A nanobody against an Aeromonas DUF6979 family protein

The starting design is a nanobody that sits against helices and neighbouring loops of a DUF6979 family protein from Aeromonas. Structures and outcomes here are all computed, so statements about binding are predictions rather than measurements.

Target: MNKTVYGLAAVEAAGLVSFGTKPREAWDMAVKDLSASARAKGCPRSAFIGLCDMGYVRKSKPIVFDVDELGKNARYAIEAVRILKNSSFNYKADKLWHTVIQESDNPEKQHNGQMHVVMALMDARLIDFSRV

Starting nanobody: QVQLVESGGGLVQPGRSLRLSCAASGYDLYYLIIAWYRQAPGKQRELVASIFIRGSTKYADSVKGRFTISRDNGKNTVYLQMNSLKPEDTAVYYCNVLYMDYWGQGTQVTVSS

Modelled complex:
């Protein structure tokens, strides 16, 4: 169960996207009443938008078809979702992050909310695995 | 794994009200978007109302102004208050996590003279 403000924001924003709100607007609406620092945090925002732009969020409109066109934080989220599709992986954010980052050029890097976004969307059934 | 059980359906005359309940166990509804769906005989299941985790709501045009979805997180329960019922509202009503593929038994609502 992901209780972070970024996980909750992702679920709210993904719901808005599934009813037709554009991803950037949906995220901004979902975080508007949070602290200034939470509103400004780019890693979870970029992860959410990237998942939507690849069409991985239910009812989102895919506009990116090559993950290499996305920024790094979005690519981490895309990789995390692909791992979840292909495994009976335990649903803990830190273990998922370790799997995502272990073969990168900085395997000791910590995630900054992007795995909370992925795990919350997974738990809320808002990932469309038919598109992954 | 969340289990959702619908109740509160019945036979009522046009213009009357019913309140449906969706009781959850095994998971905290606070973290989920919950929706009511309905399926009339011979028709596809349709989305009726959704309640988001921050409390905002969405409704099908056919029920706006008549139906109200609400949530009581302390009871882990979602409600559908259905006012001004019409024969066209006759259906089996289901609650579910938004876009989840597994369905319970539902609760029958019949609006007839």
């Amino acid at each position: 169960m992901n209780k972070t403000v970024y996980g909750l924001a992702a679920v709210e924003a993904a719901g808005l996207v599934s009813f037709g709100t554009k991803p950037r607007e949906a995220w901004d609406m979902a975080v508007k009443d949070l602290s200034a620092s939470a509103r400004a945090k780019g890693c979870p925002r970029s992860a959410f938008i990237g998942l939507c732009d690849m069409g991985y969020v239910r009812k989102s409109k895919p506009i990116v078809f090559d993950v290499d066109e996305l920024g790094k934080n979005a690519r981490y989220a895309i990789e995390a979702v692909r791992i979840l599709k292909n495994s009976s992986f335990n649903y803990k954010a830190d273990k998922l992050w370790h799997t995502v980052i272990q073969e990168s050029d900085n395997p000791e890097k910590q995630h900054n909310g992007q795995m909370h976004v992925v795990m919350a969307l997974m738990d809320a059934r808002l990932i469309d695995f038919s598109r992954v | 794994q969340v289990q959702l059980v619908e109740s509160g359906g019945g036979l009522v005359q046009p213009g009357r009200s019913l309140r449906l309940s969706c009781a959850a166990s095994g998971y905290d509804l606070y973290y989920l978007i919950i929706a009511w769906y309905r399926q009339a005989p011979g028709k596809q299941r349709e989305l009726v109302a959704s309640i988001f985790i921050r409390g905002s709501t969405k409704y099908a045009d056919s029920v706006k102004g008549r139906f109200t979805i609400s949530r009581d997180n302390g009871k882990n329960t979602v409600y559908l208050q259905m006012n001004s019922l019409k024969p066209e509202d006759t259906a089996v009503y289901y609650c579910n996590v938004l876009y989840m593929d597994y369905w319970g038994q539902g609760t029958q609502v019949t609006v007839s003279s």

Numbering runs sequentially along each chain. The binder's CDR1 meets target K3, L8, V11 and A124. CDR2 covers the helical stretch from target L8 to F19, with hydrogen bonds to E12, while framework L47 also leans on F19. CDR3 reaches target S18, R58, K59, R125 and L126. Every swap is in the binder, and each candidate is built on and compared with the best design so far.

1. F52R and V97L come together. In CDR2, F52 lies across target E12, G15, L16 and F19; in CDR3, V97 rests on target R125. The candidate is far less likely to bind, by the model, and has no reliable pose. Putting a charge on that largely nonpolar patch may be costly, but the swaps cannot be separated.

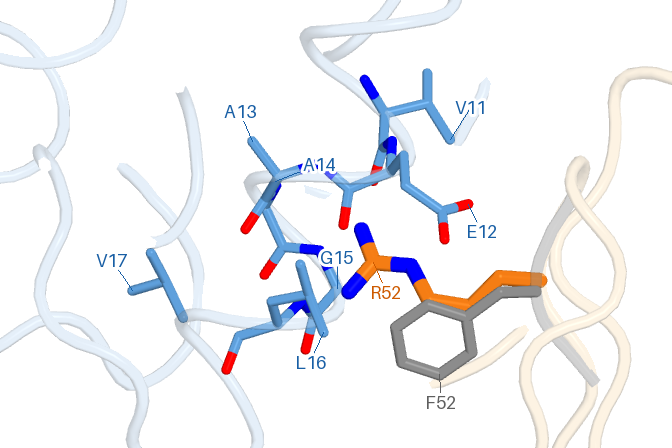
F52R, laid onto the earlier design's pose near target E12, G15 and L16, with the old side chain gray, the new one orange and target residues blue. Throughout, dashed lines are the polar contacts of just the one model drawn; the discussion ignores those that don't recur across predictions.

2. L98Y changes a CDR3 leucine that only grazes target S18, F19, A124 and R125. It is predicted to be very harmful. The model cannot place the binder with confidence, leaving no contacts to explain why tyrosine fails in this setting.

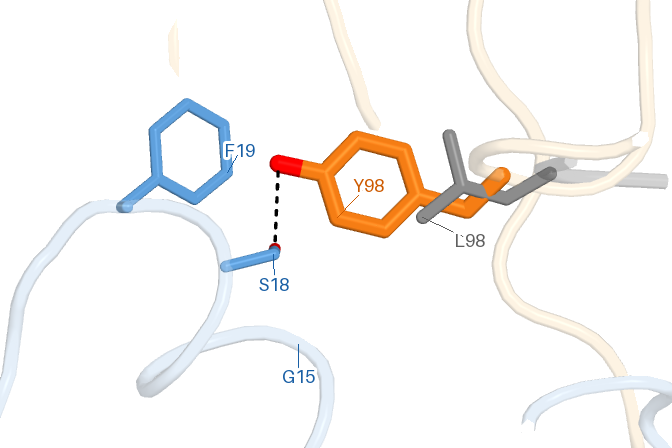
L98Y beside target G15, S18 and F19.

3. Y31L and Y99T replace tyrosines in CDR1 and CDR3. Y31 touches target K3 and L8, while Y99 hydrogen-bonds to target S18 and lies against R58, K59 and L126. The pair ranks far lower. L31 shifts to target M1 and K3, and T99 keeps only R58 and K59. Binder Y30 gains a hydrogen bond to target K3 but also leaves L8, so thinner nonpolar contact may be responsible.

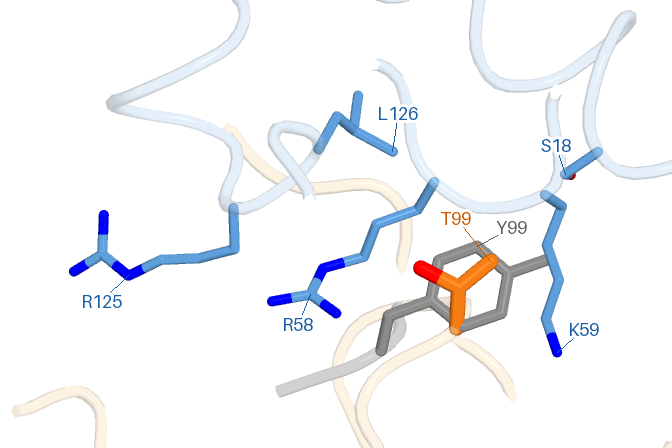
Y99T with target S18, R58, K59, R125 and L126.

4. F52Y adds a hydroxyl to the ring over target G15 and L16, and Y99L removes the hydrogen-bonding group at target S18. Together they are predicted to be very harmful. No dependable pose emerges, and either swap could be the cause.

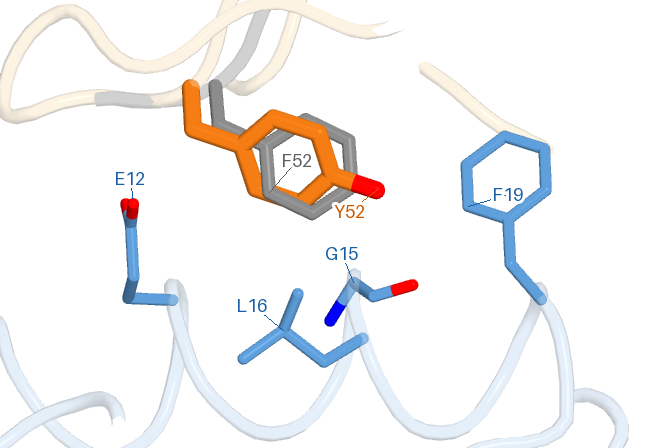
F52Y with target E12, G15, L16 and F19.

5. F52W and L98W enlarge residues flanking target F19, which F52 contacts and L98 merely brushes. This candidate ranks much lower. W98 reaches F19 and hydrogen-bonds to target S18, but W52 and binder S50 lose F19, and binder Y30 and Y31 lose target L8. The bulky rings may shift the binder in a way that new contacts elsewhere cannot repay.

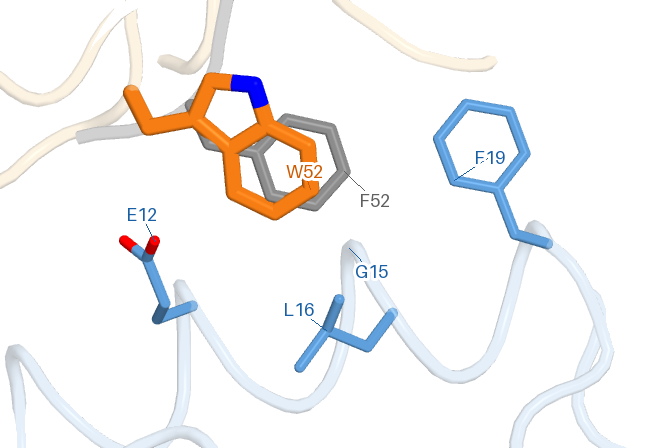
F52W with target E12, G15, L16 and F19.

6. Y27E replaces a CDR1 tyrosine that scarcely reaches target D123. The candidate is more likely to bind, by the model, and becomes the best design so far. E27 forms a salt bridge with target R125, which probably explains the gain: a nearly idle side chain now complements a nearby charge.

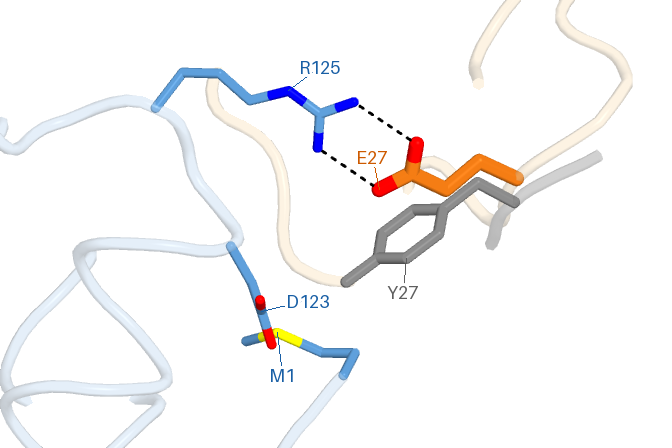
Y27E near target M1, D123 and R125.

7. K58Y alters a CDR2 lysine resting on target F19. It is predicted to be harmless but no real help, and is not kept. Y58 still touches F19, and binder L98 now does too. A ring apparently serves about as well here as lysine's hydrocarbon stem.

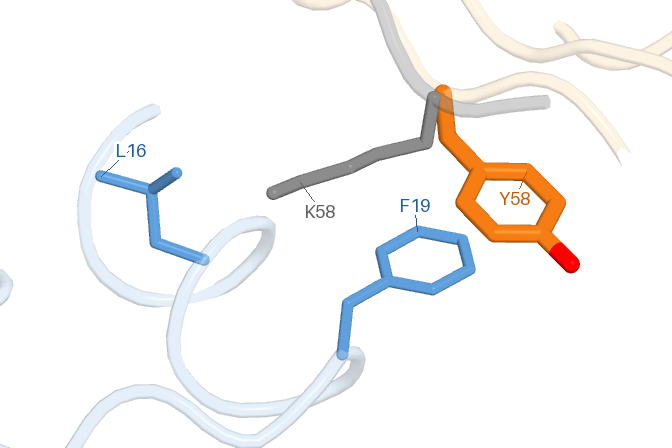
K58Y beside target L16 and F19.

8. L32H and R54E arrive together. In CDR1, L32 sits on target A124; in CDR2, R54 lies against target E12 with a backbone hydrogen bond. The candidate ranks far lower and has no trustworthy pose. Glutamate could repel E12, and histidine may suit the nonpolar A124 poorly, but neither is tested alone.

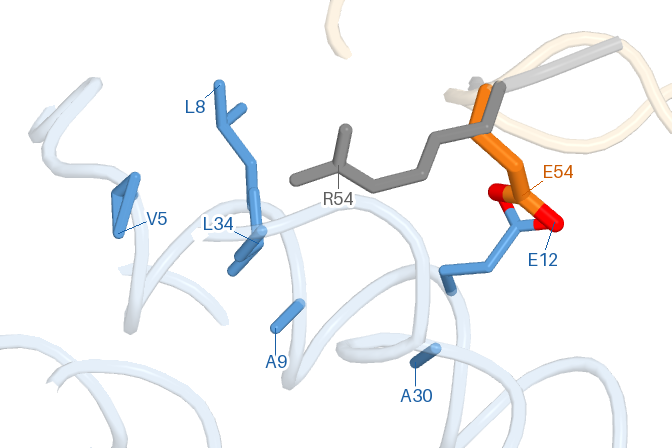
R54E, laid onto the earlier design's pose near target L8, A9, E12 and A30.

9. I53P is paired with Y99L. In CDR2, I53 touches target L8 and V11 and makes a backbone hydrogen bond to E12; Y99 spans target S18, R58, K59 and L126. The pair is predicted to be helpful and joins Y27E in the best design so far. P53 keeps only V11, and L99 only R58 and K59. However, binder R54 gains target L8 and trades its backbone bond to E12 for a salt bridge, while binder L98 settles on F19. Proline may favorably reshape CDR2, though the credit cannot be divided. Leucine is evidently acceptable at 99 here, which casts suspicion on F52Y in candidate 4.

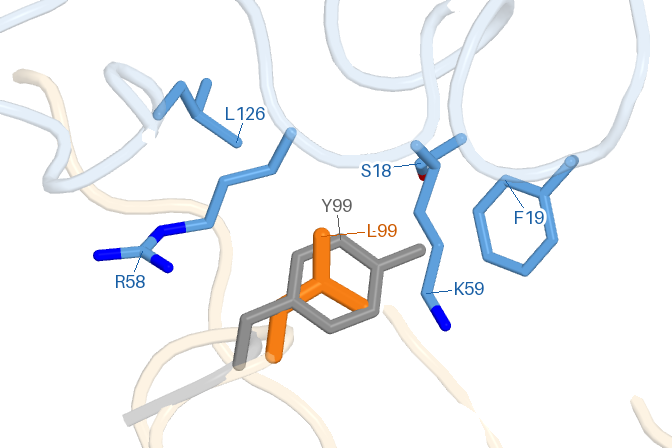
Y99L with target S18, F19, R58, K59 and L126.

10. V97M lengthens a residue now only skimming target A124 and R125. It ranks lower. M97 lies against R125, binder F52 regains target L16, and binder R54 recovers its backbone bond to E12. These added contacts do not explain the decline.

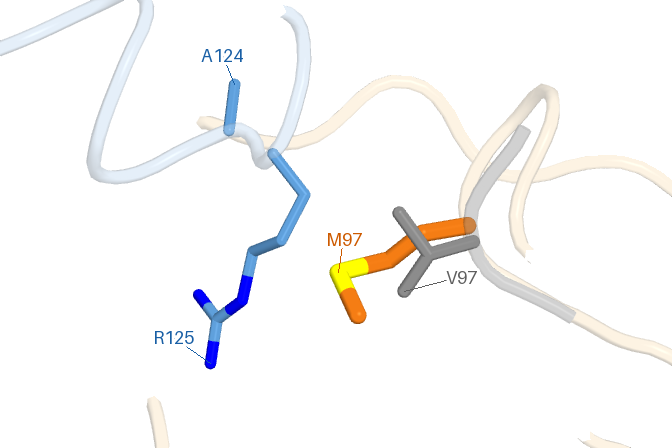
V97M beside target A124 and R125.

11. E27Q and Y30D change the salt-bridge partner of target R125 and a CDR1 ring on target K3 and L8. The result is less likely to bind, by the model. Q27 only brushes target M1, D123 and R125, and D30 hardly reaches M1. Losing the charge pair and losing the ring's packing could each contribute.

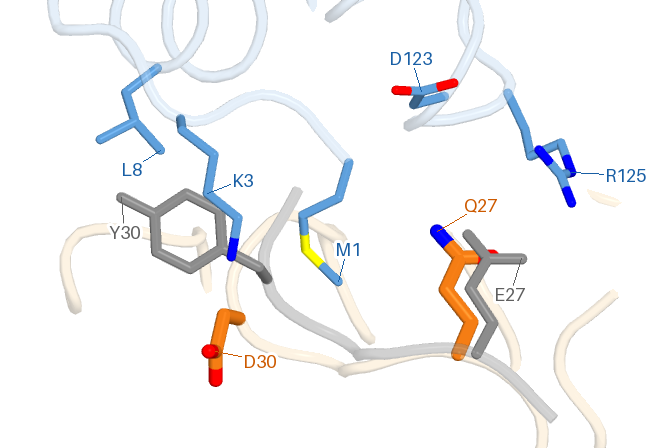
E27Q and Y30D with target M1, K3, L8, D123 and R125.

12. Y31H replaces a tyrosine that now touches target G7, L8 and A120 and hydrogen-bonds to the backbone of N2 and T4. The candidate ranks about level and is set aside. H31 instead contacts target D123 and bonds to its backbone, while binder Y30 leaves L8. One set of contacts seems to substitute for another.

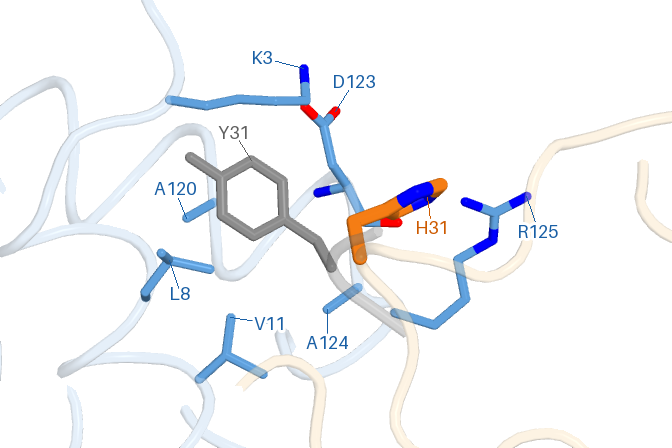
Y31H among target K3, L8, A120 and D123.

13. R54L comes with L98Y. R54 touches target L8, salt-bridges to E12 and bonds to the backbone of A30; L98 rests on target F19. The candidate ranks higher, and both swaps enter the best design so far. L54 lies along target L8, A9 and E12, with a backbone hydrogen bond to E12, so nonpolar packing may compensate for the lost salt bridge. Y98 keeps F19 and hydrogen-bonds to target S18. L98Y alone was harmful in candidate 2; perhaps it fits now because Y99L has vacated S18, although other residues also differ.

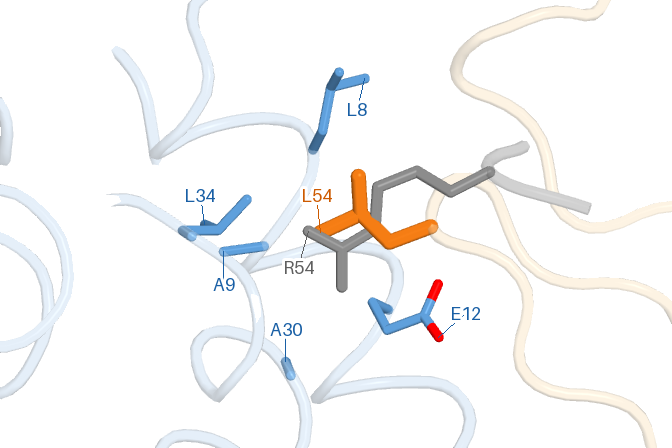
R54L with target L8, A9, E12, A30 and L34.

14. F52D and V97L change the ring spanning target E12 to F19 and the valine just short of target A124 and R125. They are predicted to be very harmful. L97 reaches R125, but D52 loses the ring's packing and puts a negative charge near E12. Binder L32 also leaves target A124, and L54 leaves A9. Repulsion and lost packing are plausible causes, though V97L may contribute.

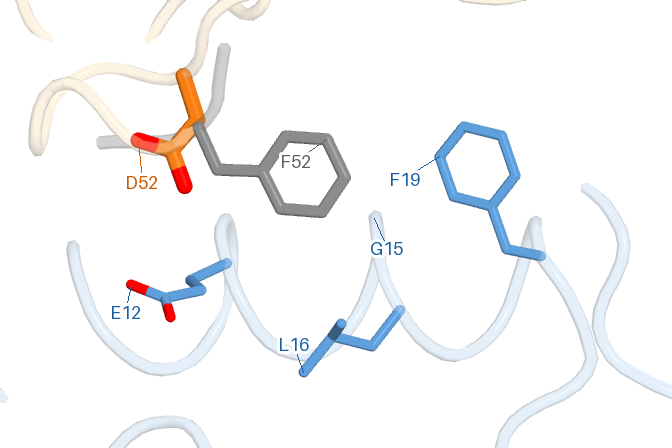
F52D with target E12, G15, L16 and F19.

15. L32Y enlarges the residue on target A124, and S56N replaces a CDR2 serine that hydrogen-bonds to target E12. The candidate is less likely to bind, by the model. Y32 stays on A124, but N56 keeps only the backbone bond to E12, and binder E27 loses its salt bridge with target R125. Those missing polar contacts may account for the drop.

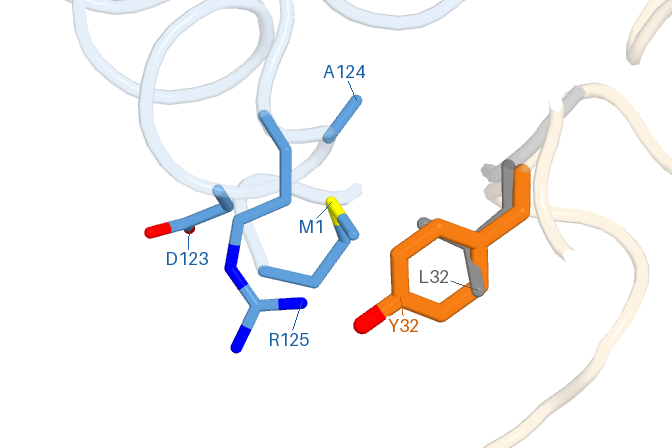
L32Y near target M1, D123, A124 and R125.

Candidate 13 is the best overall. It carries Y27E, I53P, R54L, L98Y and Y99L, has a confidently modelled interface, and is predicted to be far more likely to bind than the start.

Final nanobody: QVQLVESGGGLVQPGRSLRLSCAASGEDLYYLIIAWYRQAPGKQRELVASIFPLGSTKYADSVKGRFTISRDNGKNTVYLQMNSLKPEDTAVYYCNVYLMDYWGQGTQVTVSS

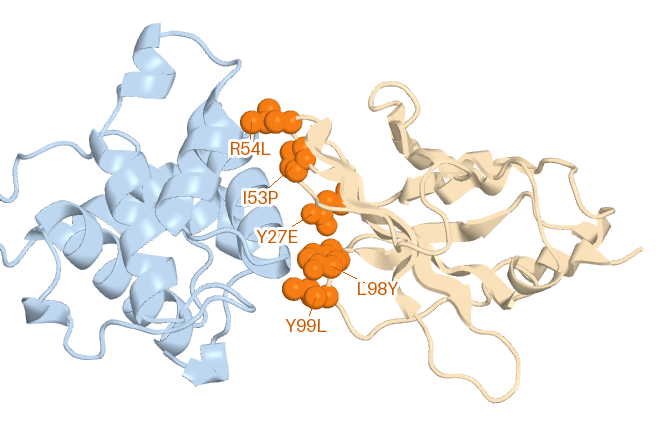
The whole final complex, with the target pale blue, the binder pale orange and side chains that differ from the start as orange spheres.

The predictions favor a binder that covers the target's helical face from L8 to F19 with nonpolar side chains and pairs up the polar groups around it. Phenylalanine at binder 52 appears central: every replacement ranks far lower, though always alongside another swap. Proline at 53 and leucine at 54 are favored over target V11, L8 and A9, with serine at 56 bonding to E12. Glutamate at 27, facing target R125, is the only gain traced to a single swap. Tyrosine at 98 suits target S18 and F19 in the final setting, with leucine at 99 against R58 and K59. The model also favors keeping binder Y30, L32 and V97, while 31 tolerates histidine and 58 tyrosine. The things to avoid appear to be acidic side chains near target E12, extra bulk at binder 52 or 97, and changes that break the salt bridge to target R125.